User: What chemical problem does this site pose for a binder?

Reply: The target, a Rieske domain-containing protein from Hymenobacteraceae, presents neighboring phenylalanines and a valine among small, polar and acidic residues, mostly in loops. A binder has to cover greasy side chains while accommodating the polar groups around them. All structures and outcomes here are model predictions, not experimental measurements.

User: The target sequence is: MLTGFVACDETTDNPIIPNVLVNEQINLTNIQYNALRRDNGYVYLKSGVKGIILLHKTGDTYAAFERNCPYRPFDDCAQVSMDPSGFFMSDSCCQSVFDLNGFVTGGPSPYPLKQYSTSLTGNLLYINN
The starting nanobody is: QVQLQESGGGLVQAGGSLRLSCAASGSIISRNIPGWYRQAPGKQRELVAAINYDGLTNYANSVKGRFTISRDNAANTVYLQMNSLKPEDTAVYYCNVVKLRPGQRIKEYWGQGTQVTVSS

Here is the predicted structure of the unmutated complex.
């Protein structure tokens, strides 16, 4: 047992994105969500801490990323957006870069983007903590 | 230091074709994210096409099926083949390369732009 050494698990000591209630129901037939009809299409939602990037992966798979950047998450400017190319998300304030699975690919962020659960039933997409 | 230069723009009739080229003065096309953007008068610059590290492409809906982005890493050049051109494709077209590396700031390279004009 390496209890003394493992007591310094860095993943539990890192900054935490505030935990707020997310409980969204998205009707995919609504015209405001037309961007989600294509693979890698996305929309911004006002839910979460600083918003959510809702991304259509492939088929019936969606991802919902918290826009609050894990690098200095309490800075007002710590907000992630989709790059115009559609291939990555970034926080222009700190220059952190995340791939479309939310993993860090550039810049100083110590953690991937916080991700909310998604489930699809018919045309209704549910997004939850 | 590294510069991008677009060429191949011009005046073309609707239904016609043009091929844009973007030559880099250094080796920045490989392992990076080149793309084409356009700006029509009075409008914001918008994505036309981009190509990722692994060759995946992304196109604006308005150009899908008509435009094709490609690259030649050995020539340090990225291309945009534009077919079935429409008057609404009229814009200045800009080449862009995005360089991403772990632990480093985003680096963007932009060309000066080339005019494409599609007459009806």
């Amino acid at each position: 047992m390496l209890t003394g050494f493992v007591a310094c698990d860095e993943t539990t000591d890192n900054p935490i994105i505030p935990n707020v209630l997310v409980n969204e129901q998205i009707n995919l037939t609504n015209i405001q969500y037309n961007a989600l009809r294509r693979d890698n299409g996305y929309v911004y939602l006002k839910s979460g801490v600083k918003g959510i990037i809702l991304l259509h992966k492939t088929g019936d798979t969606y991802a919902a990323f918290e826009r609050n950047c894990p690098y200095r998450p309490f800075d007002d400017c710590a907000q992630v957006s989709m790059d115009p190319s559609g291939f990555f998300m970034s926080d222009s304030c700190c220059q952190s870069v995340f791939d479309l699975n939310g993993f860090v690919t550039g810049g100083p962020s110590p953690y991937p983007l916080k991700q909310y659960s998604t489930s699809l039933t018919g045309n209704l997409l549910y997004i939850n903590n | 230091q590294v510069q991008l230069q677009e060429s191949g723009g011009g005046l073309v009739q609707a239904g016609g074709s043009l091929r844009l080229s973007c030559a880099a003065s250094g080796s920045i096309i490989s392992r990076n994210i080149p793309g084409w953007y356009r700006q029509a008068p009075g409008k914001q610059r918008e994505l036309v096409a981009a190509i990722n590290y692994d060759g995946l492409t992304n196109y604006a809906n308005s150009v899908k099926g008509r435009f094709t982005i490609s690259r030649d890493n050995a020539a340090n050049t990225v291309y945009l083949q534009m077919n079935s051109l429409k008057p609404e494709d009229t814009a200045v077209y800009y080449c862009n390369v995005v360089k991403l590396r772990p632990g480093q700031r985003i680096k963007e390279y932009w060309g000066q732009g080339t005019q494409v004009t599609v007459s009806s």
How do they meet?

Reply: Numbering runs sequentially along each chain, without an antibody scheme. The nanobody's CDR2 lies against target S85 and F87, CDR1 reaches F87 and F88, and CDR3 covers F88, Q95 and V97. Framework residues meet target P84 and S85.

User: Binder A50, in CDR2, rests against target S85 and F87. What does A50E do?

Reply: It is predicted to bind far worse than the starting design, which remains the running best. No reliable pose emerges. Glutamate probably forces a longer, charged side chain into a space suited to a methyl group.

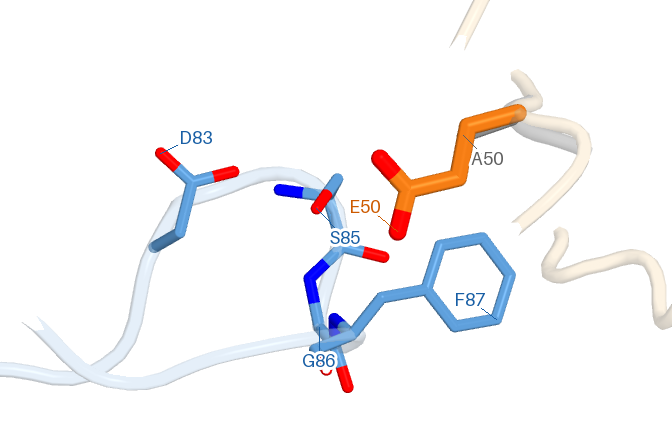
A50E is overlaid on the earlier pose near target D83, S85, G86 and F87, with the old side chain gray, the new one orange and target residues blue. In every panel, a dashed line is a polar contact in that particular model; the text counts only contacts that most of the models share.

User: What about A50L, an uncharged replacement for that alanine beside target S85 and F87?

Reply: This design also ranks far lower, with no trustworthy placement, so alanine stays. Leucine should suit an aromatic neighbor chemically, which points to size as the likely problem.

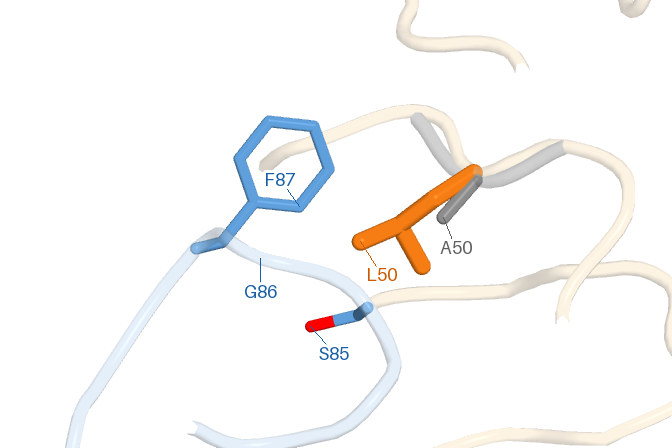
A50L is overlaid on the earlier pose beside target S85, G86 and F87.

User: In the binder's CDR3, V98 contacts target F88. How does V98I fare?

Reply: It is predicted to bind better and becomes the running best. Isoleucine still meets target F88. It keeps valine's branching near the backbone and adds a carbon, which may fill the space against the ring more fully.

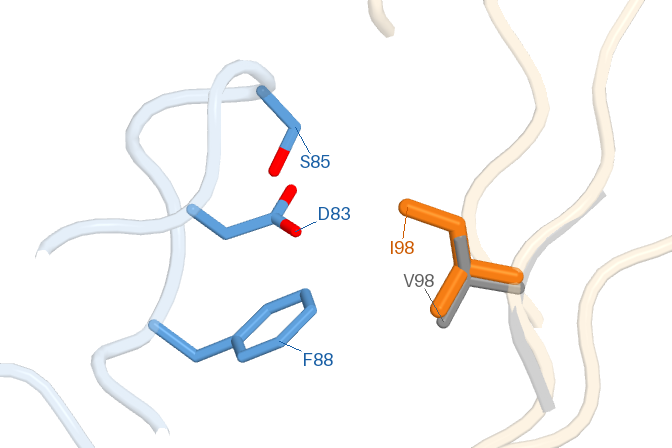
V98I is shown with target D83, S85 and F88.

User: Nearby, binder L100 sits against target F88 and V97. And L100I?

Reply: The mutation is predicted to stabilize the complex and is carried forward with V98I. Isoleucine retains those contacts and also reaches target T105. Since the side chains are isomers, the gain likely comes from shape.

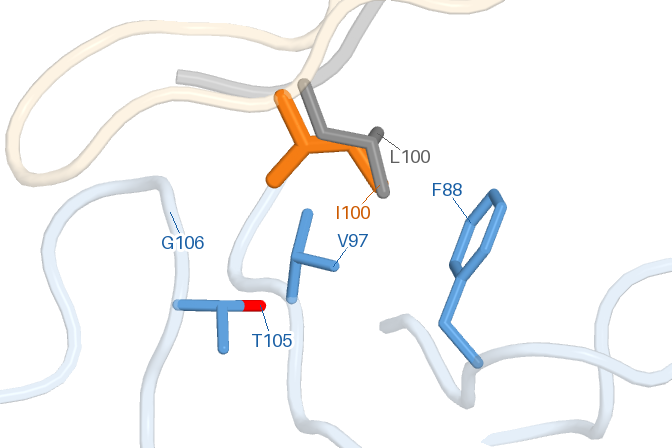
L100I is shown with target F88, V97, T105 and G106.

User: In the running best, binder Q104 in CDR3 forms a backbone-to-backbone hydrogen bond with target G107. What happens with Q104E?

Reply: The design ranks about the same, and the mutation is not kept. The hydrogen bond persists, presumably because it does not depend on whether the side chain ends in an amide or an acid.

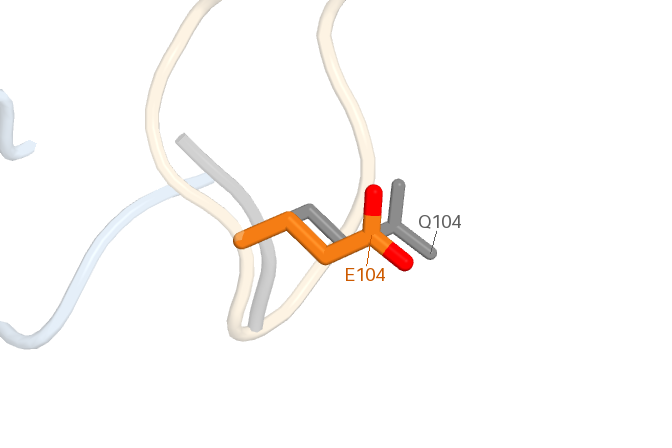
Q104E is shown with no target residue close enough to draw.

User: Binder I100 touches target F88, V97 and T105. What does I100W do there?

Reply: It is predicted to be severely damaging, so isoleucine remains. The model finds no dependable pose. A broad, rigid indole probably cannot fit where leucine and isoleucine do.

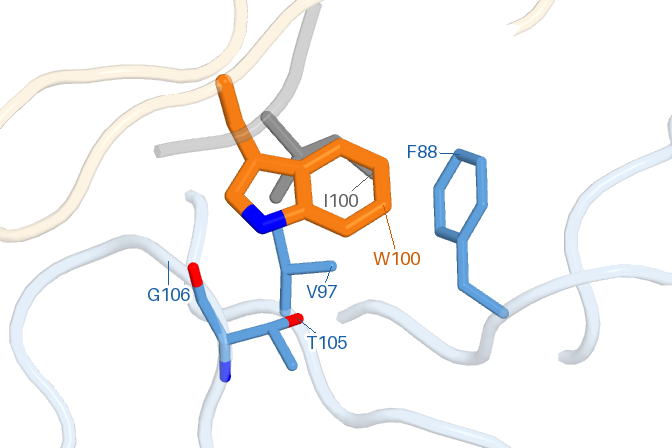
I100W is overlaid on the earlier pose among target F88, V97, T105 and G106.

User: Back at binder A50, against target S85 and F87, how does A50M compare?

Reply: Predicted binding is far worse than for the running best, and the pose is unresolved. Methionine is unbranched and flexible, yet apparently still too large. Alanine is retained.

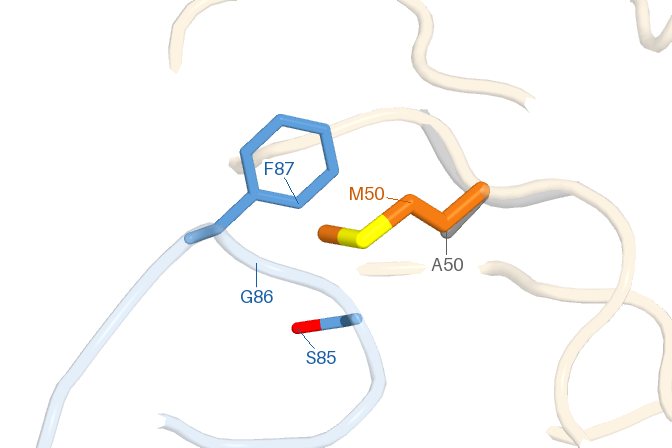
A50M is overlaid on the earlier pose beside target S85, G86 and F87.

User: Suppose A50W comes with N58S. Both binder positions touch target F87; A50 also meets target S85, and N58, likewise in CDR2, hydrogen-bonds to that serine's backbone.

Reply: The pair ranks far lower and is dropped. No credible pose results. Crowding by tryptophan would match the other replacements at position 50, but the shorter serine might also lose the hydrogen bond, and their effects cannot be separated.

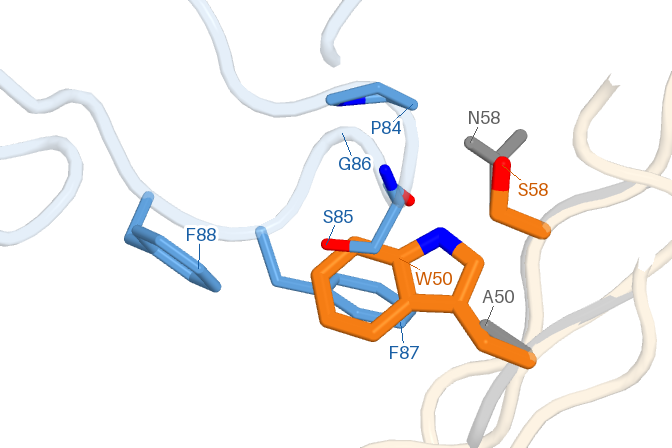
A50W and N58S are overlaid on the earlier pose near target P84, S85, G86, F87 and F88.

User: Binder L56 in CDR2 only grazes target F87, and P102 in CDR3 just brushes target T105 and G106. What about L56D with P102L?

Reply: Together they are predicted to destabilize the complex greatly, and the running best stands. Both positions remain peripheral, but CDR3 contacts shift. Binder I98 loses target F88, I100 loses target V97, and Q104 trades its hydrogen bond to target G107 for simple packing. Binder R105 gains contact with target F88 and a salt bridge to D83, evidently without compensating. Removing proline may let the loop rearrange, though neither mutation is isolated.

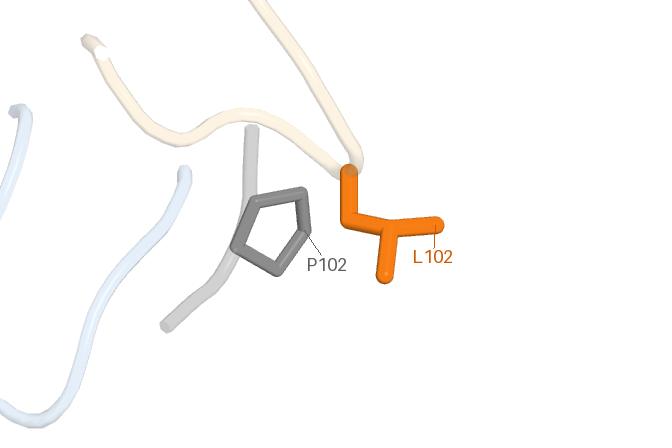
P102L is shown with the old binder overlaid on the new pose and no target residue close enough to draw.

User: Now L56D is paired with I106L. Binder L56 skims target F87, while I106 in CDR3 rests on target V97. How does that go?

Reply: This design ranks higher, and both mutations join the running best. Binder D56 stays marginal, while L106 spans target V97 and F88. That extra hydrophobic contact is a plausible reason, though the credit belongs to the pair. The result also makes P102L the likelier cause of the previous drop.

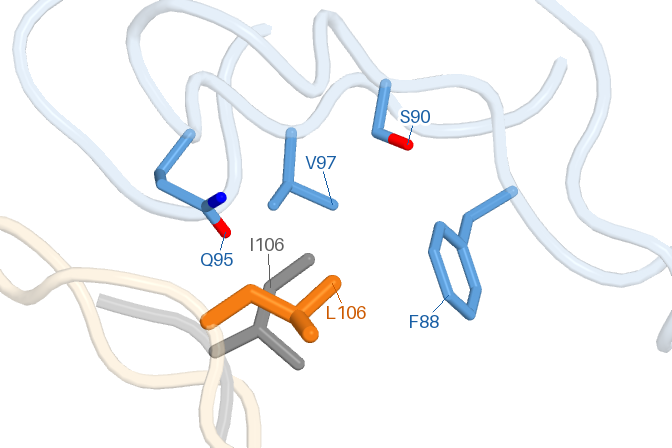
I106L is shown with target F88, S90, Q95 and V97.

User: Binder R101 in CDR3 has only glancing contact with target T105, G106 and G107. What is predicted for R101Y?

Reply: It is predicted to bind worse, so arginine stays. Tyrosine makes the same faint contacts, which leave the decline unexplained.

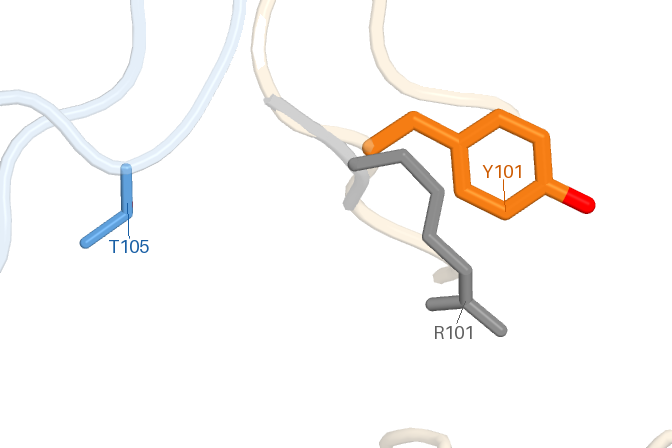
R101Y is shown with target T105.

User: What about Q104E together with R105L? Binder Q104 has its backbone bond to target G107, and R105, also in CDR3, leans on target Q95.

Reply: The pair is predicted to be tolerated, with no clear gain, and is not adopted. The backbone bond survives, and leucine still lies against target Q95. Since Q104E alone was neutral, arginine's charge seems dispensable here; its hydrocarbon stem may supply the contact.

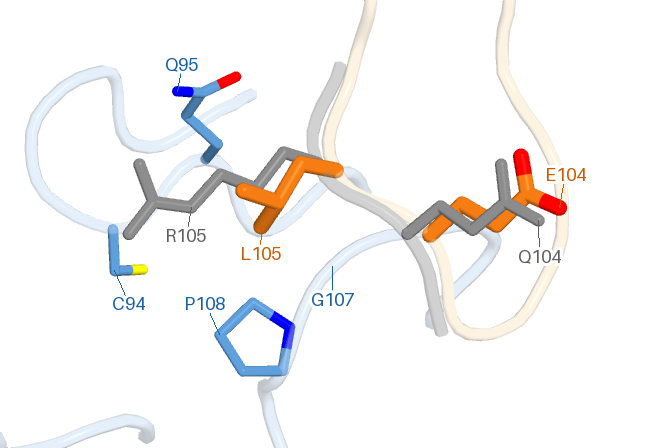
R105L and Q104E are shown with target C94, Q95, G107 and P108.

User: In CDR2, binder N52 lies against target F87, and D56 hardly reaches it. How do N52F and D56I do together?

Reply: They rank lower, leaving the running best unchanged. Binder F52 contacts target F87, while I56 remains at the fringe. The contacts offer no clear explanation or single culprit, but adding hydrophobic groups near an aromatic ring does not guarantee a better fit.

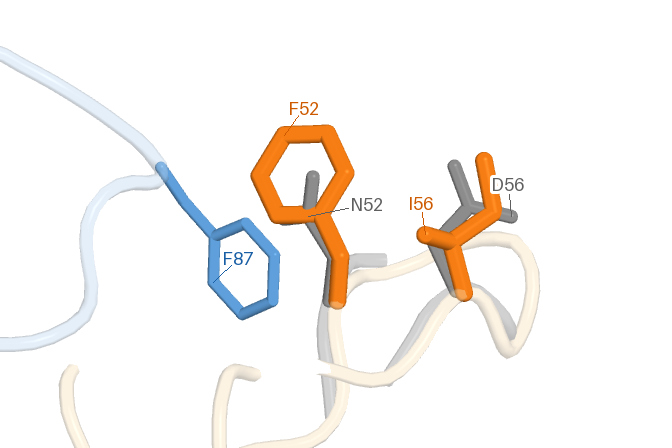
N52F and D56I are shown with target F87.

User: And I51M with N58M? Binder I51 in CDR2 scarcely meets target F87, while N58 touches that ring and hydrogen-bonds to the target S85 backbone.

Reply: Predicted binding is essentially unchanged, and neither is kept. Binder M51 stays peripheral. M58 gives up the hydrogen bond but nestles against target S85 and F87, and binder E108 is no longer close to the like-charged target D83. These changes may offset the lost bond.

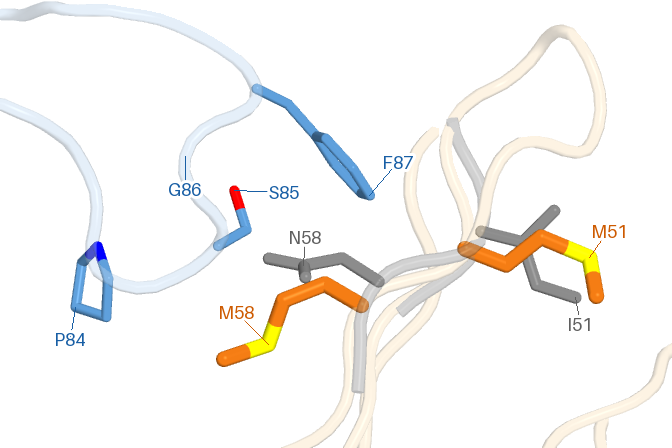
N58M and I51M are shown with target P84, S85, G86 and F87.

User: Binder Y53 in CDR2 has no lasting contact with the target. What does Y53P change?

Reply: The design ranks level with the running best, which stays. Proline makes no consistent contact either, so this position probably contributes little to the interface.

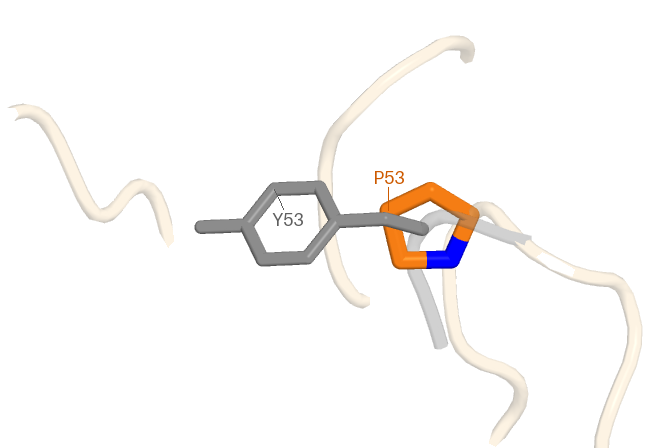
Y53P is shown with no target residue close enough to draw.

User: Binder L106 bridges target F88 and V97. What happens with L106P?

Reply: Proline is predicted to be tolerated, without improvement, so leucine is kept. Binder P106 holds target V97 and exchanges F88 for Q95. One patch of packing may substitute for another, suggesting that reaching F88 from here is optional.

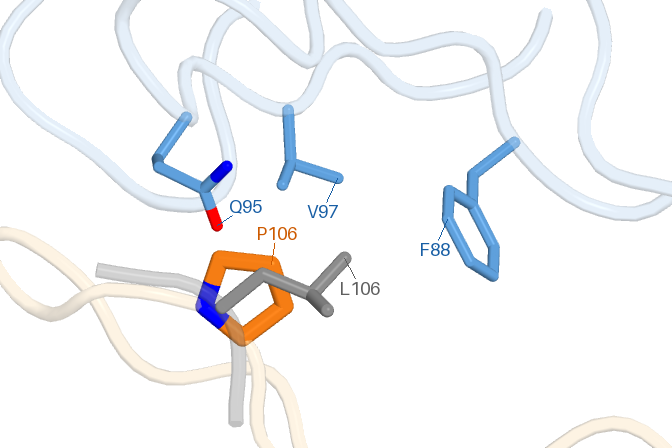
L106P is shown with target F88, Q95 and V97.

User: Which design is best overall?

Reply: The one carrying L56D, V98I, L100I and I106L. It ranks far higher than the start and has a confidently predicted interface.
Its sequence is: QVQLQESGGGLVQAGGSLRLSCAASGSIISRNIPGWYRQAPGKQRELVAAINYDGDTNYANSVKGRFTISRDNAANTVYLQMNSLKPEDTAVYYCNVIKIRPGQRLKEYWGQGTQVTVSS

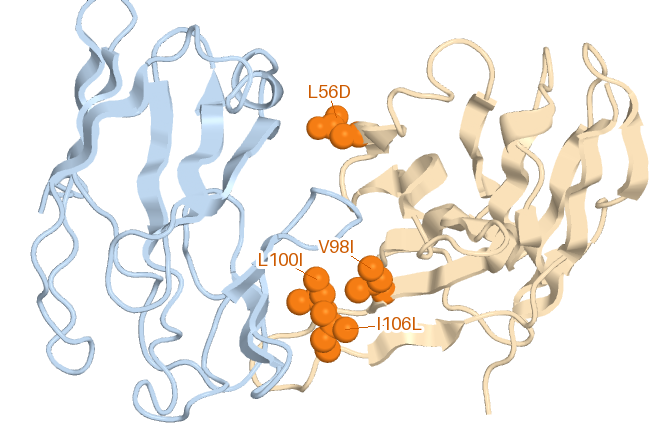
The whole final complex shows the target in pale blue, the binder in pale orange, and side chains that differ from the start as orange spheres.

User: What does this target want from a binder?

Reply: The predictions favor closely fitted, moderately sized side chains around target F87, F88 and V97. On the binder, I33 contacts both rings and L47 covers target P84 and S85, though neither was varied. Binder A50, N52 and N58 surround target F87. Position 50 favors tiny alanine, while the hydrogen bond from N58 to target S85 appears replaceable by methionine packing, at least alongside I51M.

In CDR3, the predictions favor isoleucine at 98 against target F88, and at 100 against target F88, V97 and T105. Binder position 106 suits an aliphatic residue on target V97, with leucine favored alongside D56 and proline comparable. Binder 104 bonds through its backbone, and 53 and 105 appear permissive.

The predictions argue against enlarging binder position 50, placing tryptophan at 100 or tyrosine at 101, and combining N52F with D56I. They also favor keeping binder P102, which scarcely touches the target but may hold CDR3 in shape.